Nanobody edits against an archaeal KaiC-like domain-containing protein

The surface covered by the modeled binder was a patch of helices and neighboring loops, with a small part of a strand, on a KaiC-like domain-containing protein from Archaea. The binder was a nanobody (VHH).

Target sequence: MDLIEEVKNKQIVLVVLPKTQYTNKLIEVVKAVDVVSNKVCYVCLNKPYNSIIDNLKANNLDLDKYFFIDVLTSTVKTPEPTDNCEFVQSPSALTDISLAFTKAVQEMNCNNVLFDAISTLTIYQDIGEIIKFTQNLMTKARVSGVKSVYIALKEDSDELVKDLTMFVDGVVELG

Starting binder sequence: QVQLQESGGGLVQPGGSLRLSCAASGTDSGLYEAGWYRQAPGKERELVASISILIGPSYAESVEGRFTISRDNVKNTLYLQMNSLKPEDTAMYYCRDDFDNSWGQGTQVTVSS

The predicted pose of the binder on its target:
């Protein structure tokens, strides 16, 4: 299955990949999202902002194309404010993540939102709450005409993937 | 502030092995969310191995099956075991805590016959 064609032609895409291939396959997903987007909102749910920007730089991606939502850095230190990243206090603060999503779409003009990785949230919240949260964001994206891509790690997310598959426009399994 | 000291680099023949070490001081993070990067002359710095509490280890395609990232919780030390080394692995290697903004001096790995 061609990842770029799915991301190009579908509004909401679920990408499932194995944990052991995360480093390898993540950049493949990011490049596919980048090539079809004018401005990308990158939601840092697994690795923090600083790690993600280093990886993007290493792959010659233009950081000016990105706005970030970081849910991790504030759990360990007070982040230094930046214009291109919204720091949320924790991955369990779903309301604040939703507000940051709205800012990215409405104020920062992002036309695609990448969740890296939505399955990570199930460690912090009940899976039913994560499903409801994710469906609400999908509804907001559809109303706004914004694309979104959700990464799920295969080993941790069987029930989550089954439920989300009913609401997305495409599913891509990598690895 | 985290201060990182990489060590264990050197000159090795193709097919050989090296074990890199990264010691963290000035913080109690222990490098639980961390990675190893490398930079060859004239190229961009690239992530080769990553470790996190949630995912465990993961690797770039070019090193998968040959490199192993690990952490010693008692020593707060991050390791990179590099086996079956190739000339293409020649680079300066850096460790990094995911929450830190700075880079150390790195440790040179040279693979040549």

All structures and changes in binding described here were computed, and none was measured. Residues are numbered sequentially along each chain, not by an antibody scheme. Each mutant was made from and compared with the reference, meaning the best design up to that point. The starting design was the first reference.

The first mutant modeled was L54M and S58R in CDR2 with F99Y in CDR3, and it appeared to impair binding. Neither it nor the starting design could be placed reliably on the target, so no contacts explained the result. The edits were dropped.

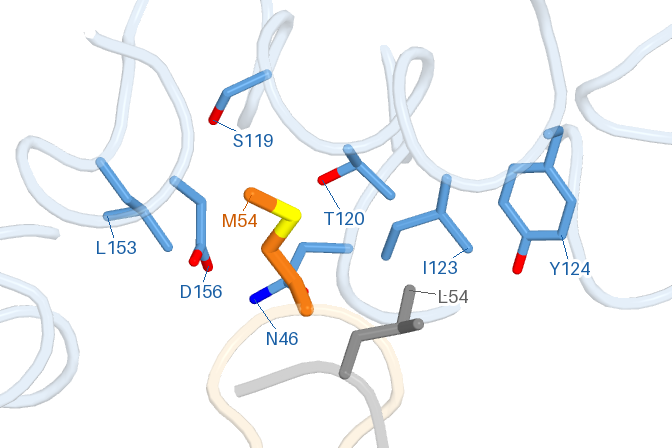
L54M near target N46, I123, Y124 and L153, with the old side chain in gray, the new one in orange and target residues in blue. Here and below, any dashes link polar atoms that lie close in one sampled model; the text follows the consensus of the predictions, so the two can differ.

Our model suggested that S58G and Y59A in CDR2, with D98R in CDR3, hindered recognition of the target. These edits trimmed two side chains and reversed a charge, but the binder's placement stayed too uncertain to interpret. The reference was unchanged.

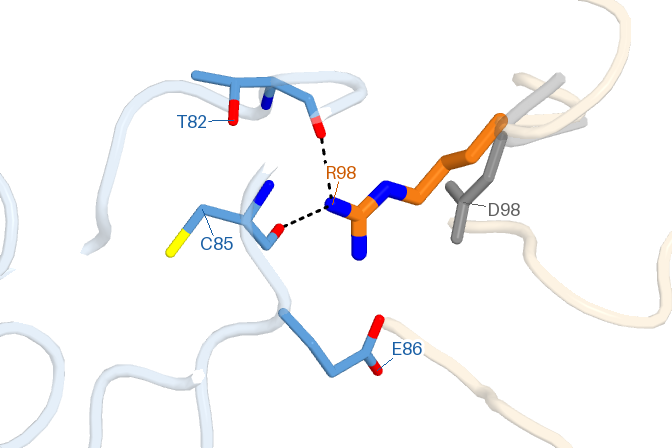
D98R near target T82, C85 and E86, with the old binder laid onto the new pose.

The next mutant combined I51A and Y59P in CDR2 with R96S and N101G in CDR3; predicted target binding diminished. Again there was no dependable pose from which to read a cause, and the starting design remained the reference.

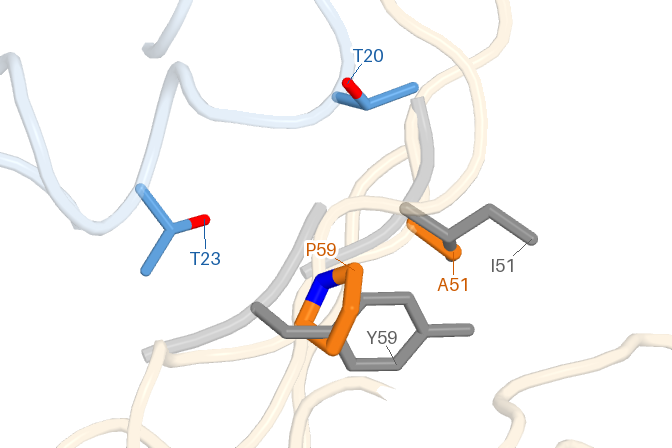
Y59P and I51A with target T20 and T23.

What was modeled next was F99M with D100Y in CDR3, and it appeared to enhance binding greatly. A well-defined pose emerged, with binder M99 resting against target P48, L72 and V76. Binder Y100 also lay against target V76 and made a backbone hydrogen bond to target K77. A flexible methionine and an aromatic ring in place of a charge plausibly suited this nonpolar patch, though neither edit was tested alone. This mutant became the reference.

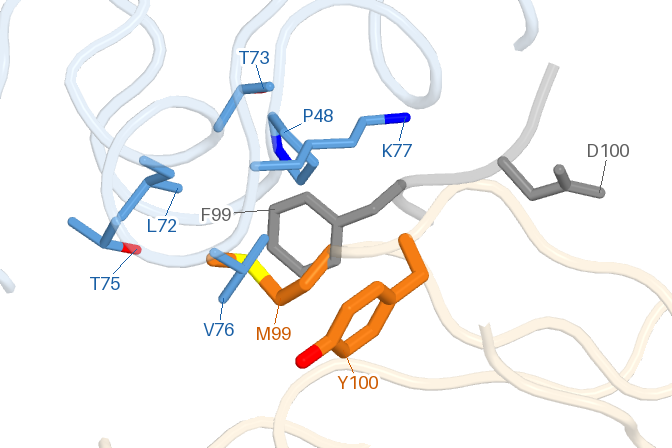
F99M and D100Y with target P48, L72, V76 and K77.

Our model suggested that S58E in CDR2 severely hindered recognition. Binder S58 had touched target T20 and hydrogen bonded to target T23, whereas the mutant had no reliable pose. Glutamate may have been too long for a site so close to the target. The edit was discarded.

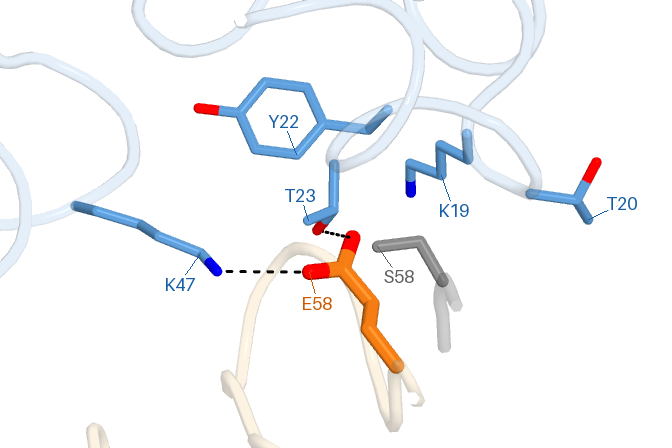
S58E with target K19, T20, T23 and K47.

Another mutant paired E33D in CDR1 with Y100D in CDR3; predicted binding diminished. Binder D100 kept the backbone hydrogen bond to target K77 but lost the ring's packing against target V76. Binder residue 33 only grazed the target before and after, while binder L54 lost its contacts with target K19, S119 and L153. The missing ring was a plausible contributor, and the reference stood.

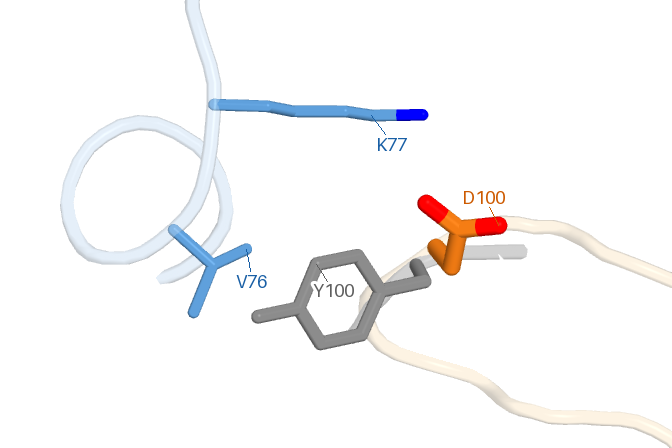
Y100D with target V76 and K77.

Y100P was modeled on its own, and it appeared to impair binding severely. No trustworthy pose remained. Proline lacks both the aromatic ring that had met target V76 and a backbone NH, and it constrains the loop, so it may also have disrupted the backbone bond to target K77. Binder Y100 was retained.

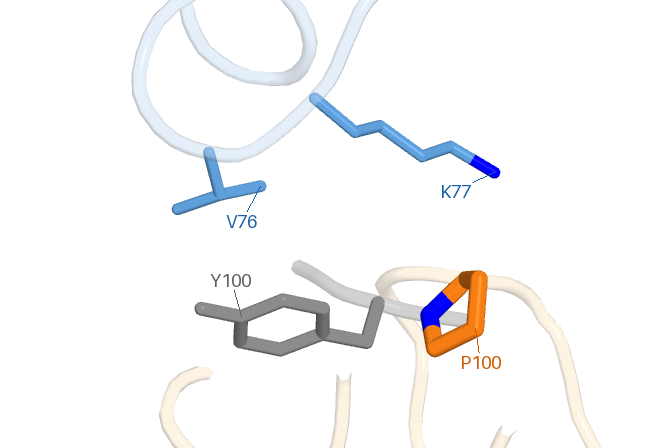
Y100P with target V76 and K77.

Our model suggested that I55V in CDR2 enhanced recognition. Valine, one carbon smaller, met the same target residues as isoleucine: K19, Y22 and L153. Neighboring binder L54 gained contact with target N46, so the smaller side chain may have let the loop settle differently, although the contacts gave no clear cause. I55V was carried into the new reference.

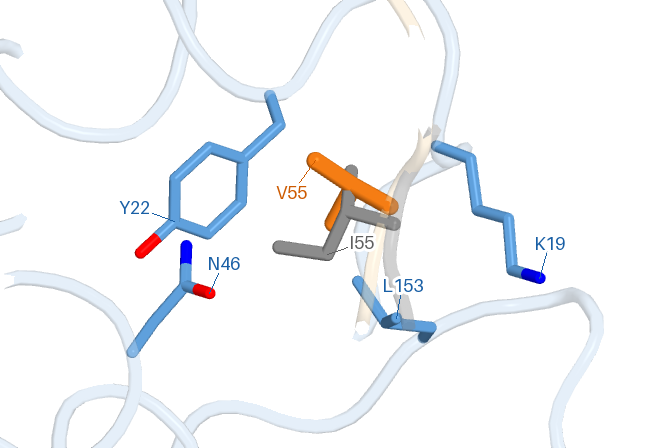
I55V with target K19, Y22, N46 and L153.

The next mutant carried S50D, I53R and P57T, all in CDR2; predicted binding was enhanced. The old side chains had only brushed the target. Binder D50 now formed a salt bridge with target K47, and binder R53 hydrogen bonded to target Y124, while binder T57 made no lasting contact. Binder L54 gained packing against target Y22, but hydrogen bonds from binder A34, S52 and S58 to target K47, N46 and the T23 backbone, respectively, were lost. The new polar pairs may have outweighed those losses. All three edits entered the reference.

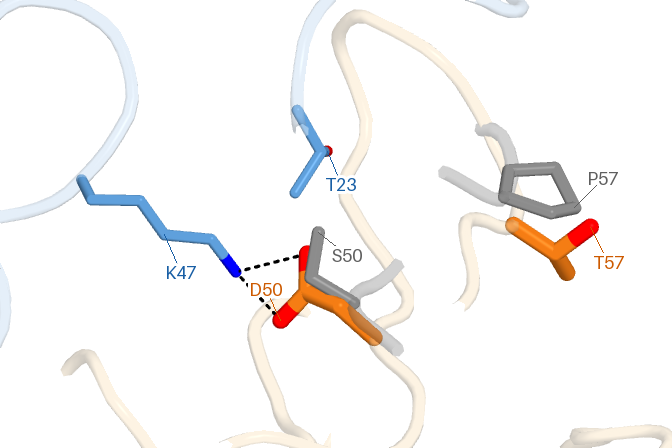
S50D and P57T with target T23 and K47.

What was modeled in this case was D50S, S58D and Y59Q in CDR2, and it appeared to leave binding about the same. Target K47 lost its salt bridges to binder D50 and E33 but gained hydrogen bonds with binder S50 and the A34 backbone. Binder D58 kept serine's hydrogen bond to target T23 and added packing and a bond to its backbone, while binder residue 59 still only grazed target N24. Gains and losses may have canceled. The tolerance of aspartate also suggested that charge alone did not explain the S58E result. The reference was kept.

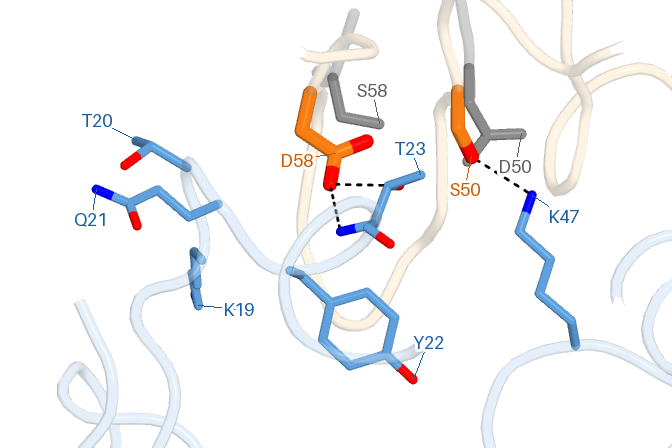
S58D and D50S with target T20, T23 and K47.

Our model suggested that I51Y, V55W and S58G in CDR2, with D98W in CDR3, enhanced recognition. The pose shifted. Binder W55 kept valine's contact with target Y22, left K19 and L153, and lay against target N46, hydrogen bonding to its backbone. Binder D98 had formed a salt bridge with target K47; W98 instead packed against target N50 and S51 and hydrogen bonded to target N50 and D54.

Binder Y51 and G58 lost their predecessors' hydrogen bonds to target K47 and T23, and binder R53 lost its bond to target Y124. In CDR1, however, S29 and Y32 reached target V76, and E33 traded its salt bridge with target K47 for packing against P48. Tryptophan offers both a broad face and a hydrogen bond donor, which may have suited these partly polar surfaces, but no edit was isolated. This mutant became the reference.

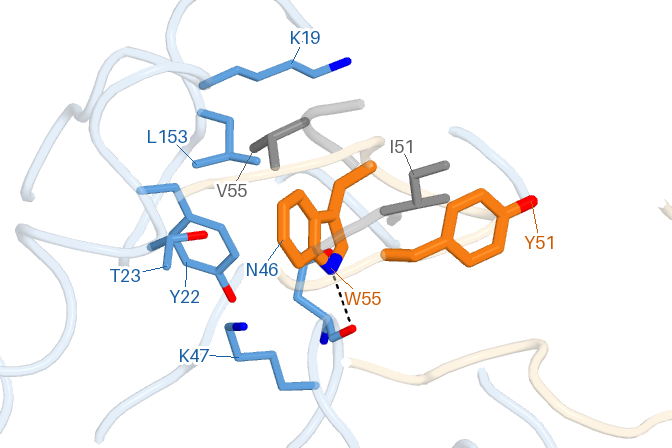
V55W and I51Y with target K19, Y22, N46, K47 and L153.

A further mutant paired Y100R with N101W in CDR3; predicted binding diminished sharply. Binder R100 still touched target V76 but lost tyrosine's hydrogen bond to that residue's backbone and its packing against target K77. Binder W101 kept contact with target N50 and added T73, P79 and F87. Meanwhile, binder S29 and Y32 came away from target V76, and binder W98 lost its backbone bond to target N50. The added bulk apparently did not compensate, and both edits were dropped.

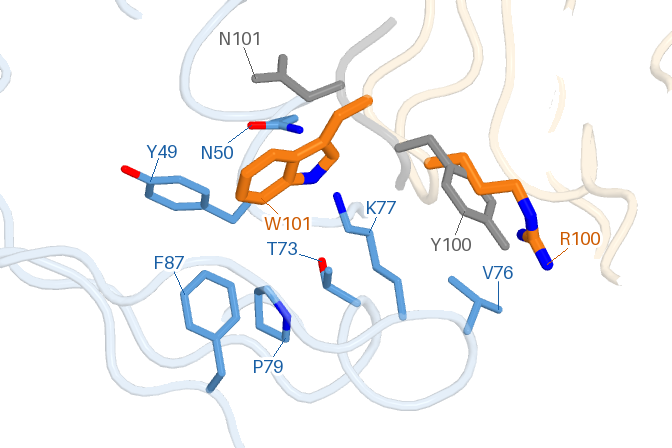
N101W and Y100R with target N50, T73, V76, K77, P79 and F87.

Y32M in CDR1 was modeled alone, and it appeared to impair binding. Binder Y32 had leaned on target V76, whereas methionine found no stable partner. Binder W98 also lost its hydrogen bond to target D54, although binder L54 and W55 gained contacts with target L72 and K47, respectively. The rigid ring probably reached target V76 better than a flexible chain could. The reference kept Y32.

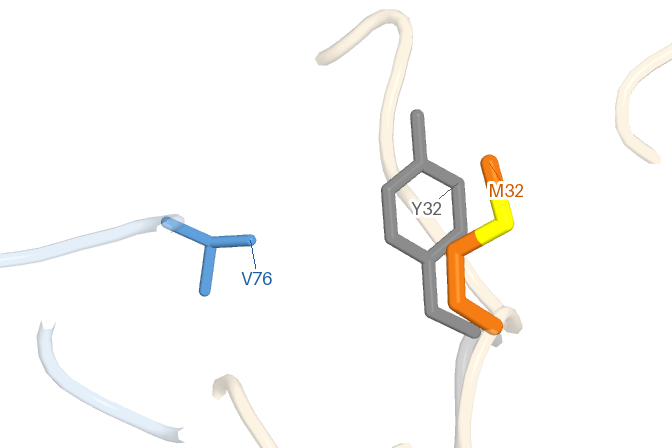
Y32M with target V76.

Our model suggested that Y32L in CDR1, with D50T and L54H in CDR2, greatly hindered recognition. Binder L32 lost contact with target V76, and neutral T50 lost the salt bridge to target K47. Binder H54 merely skimmed target K19, whereas leucine had packed against target I123. Some contacts formed elsewhere, but removing an interaction at every edited site probably outweighed them. The reference did not change.

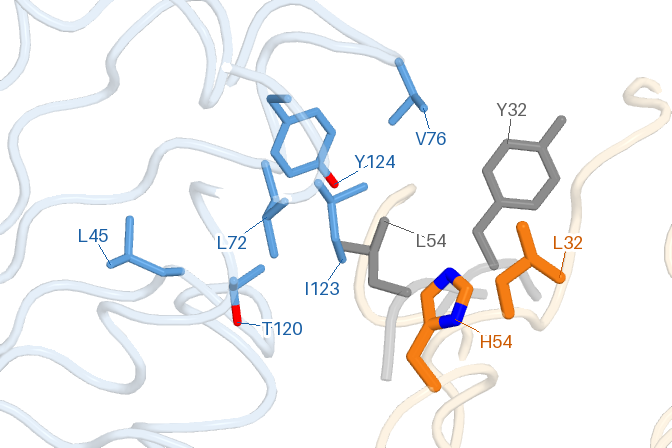
L54H and Y32L with target L72, V76, I123 and Y124.

The next mutant combined L54G in CDR2 with M99F and N101Q in CDR3; predicted binding fell steeply. Binder G54 retained only a faint contact with target I123. Binder F99 met the same target residues as methionine, and binder Q101 added a hydrogen bond to target N50. Elsewhere, binder Y37, Y59 and Y100 lost hydrogen bonds to target D54, N24 and V76, respectively. Losing leucine or accommodating a rigid phenyl ring may have unsettled the interface. None of the edits was kept.

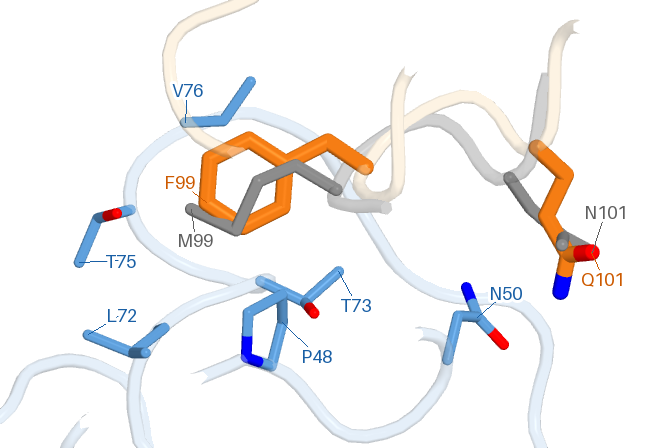
M99F and N101Q with target P48, N50, L72, T73 and V76.

What was modeled here was D50S in CDR2 with Y100T in CDR3, and it appeared to impair binding greatly. Binder S50 made no lasting contact in place of the salt bridge to target K47. Binder T100 engaged target K77 but no longer V76, which also lost binder S29 and Y32. Since D50S had been tolerated earlier, albeit in another pose and with other edits, the uncovering of target V76 may have mattered more. The reference stood.

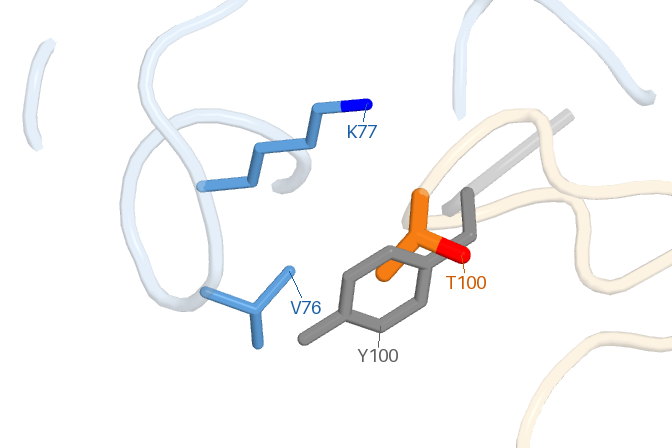
Y100T with target V76 and K77.

Our model suggested that E33D in CDR1, D50Y in CDR2, and R96H and W98L in CDR3 together severely hindered recognition. The mutant could not be placed with confidence. In the reference, binder D50 and R96 had formed salt bridges with target K47 and D54, binder E33 had touched target P48, and binder W98 had covered target N50 and S51. Removing both charge pairs while shrinking the other side chains probably left too little support. The edits were discarded.

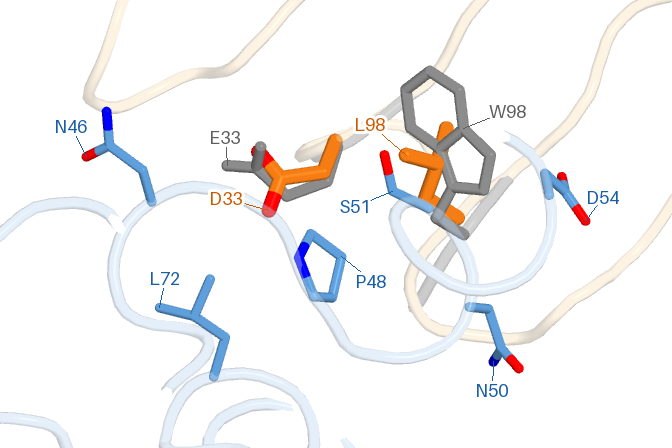
W98L and E33D near target P48, N50, S51 and D54, with the mutant laid onto the earlier design's pose.

The best design overall was the reference established by I51Y, V55W, S58G and D98W. Relative to the start it carried S50D, I51Y, I53R, I55W, P57T, S58G, D98W, F99M and D100Y. It was predicted to bind far better, with a confidently modeled interface.

Final binder sequence: QVQLQESGGGLVQPGGSLRLSCAASGTDSGLYEAGWYRQAPGKERELVADYSRLWGTGYAESVEGRFTISRDNVKNTLYLQMNSLKPEDTAMYYCRDWMYNSWGQGTQVTVSS

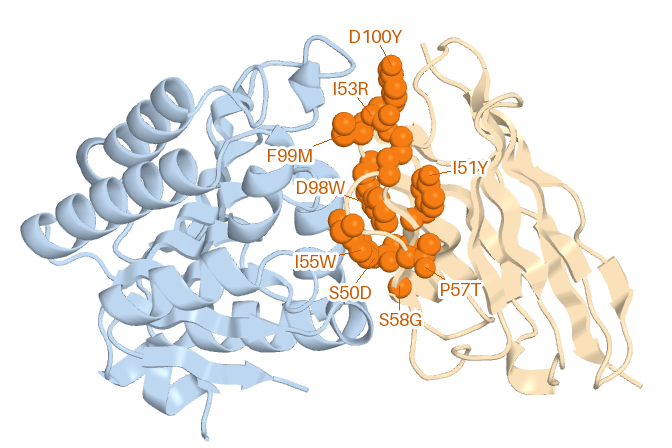
The whole final complex, with the target in pale blue, the binder in pale orange and side chains that differ from the start as orange spheres.

The predictions favored a binder that covered the nonpolar patch at target P48, L72 and V76, using methionine at binder position 99 and tyrosines at 32 and 100. Beside this patch they favored complementary charges, with binder D50 facing target K47 and binder R96 facing target D54, which also hydrogen bonded to the binder's framework Y37. Binder W98 against target N50 and S51, W55 against target Y22 and N46, and a nonpolar L54 against target I123 supplied further packing. Most of these preferences came from combined edits, so their individual weights remained uncertain.

The predictions argued against replacing either tyrosine at binder 32 or 100, against glutamate at 58 in the earlier pose, and against combinations that removed L54 or both salt bridges. They favored keeping target V76 covered over gaining new contacts elsewhere.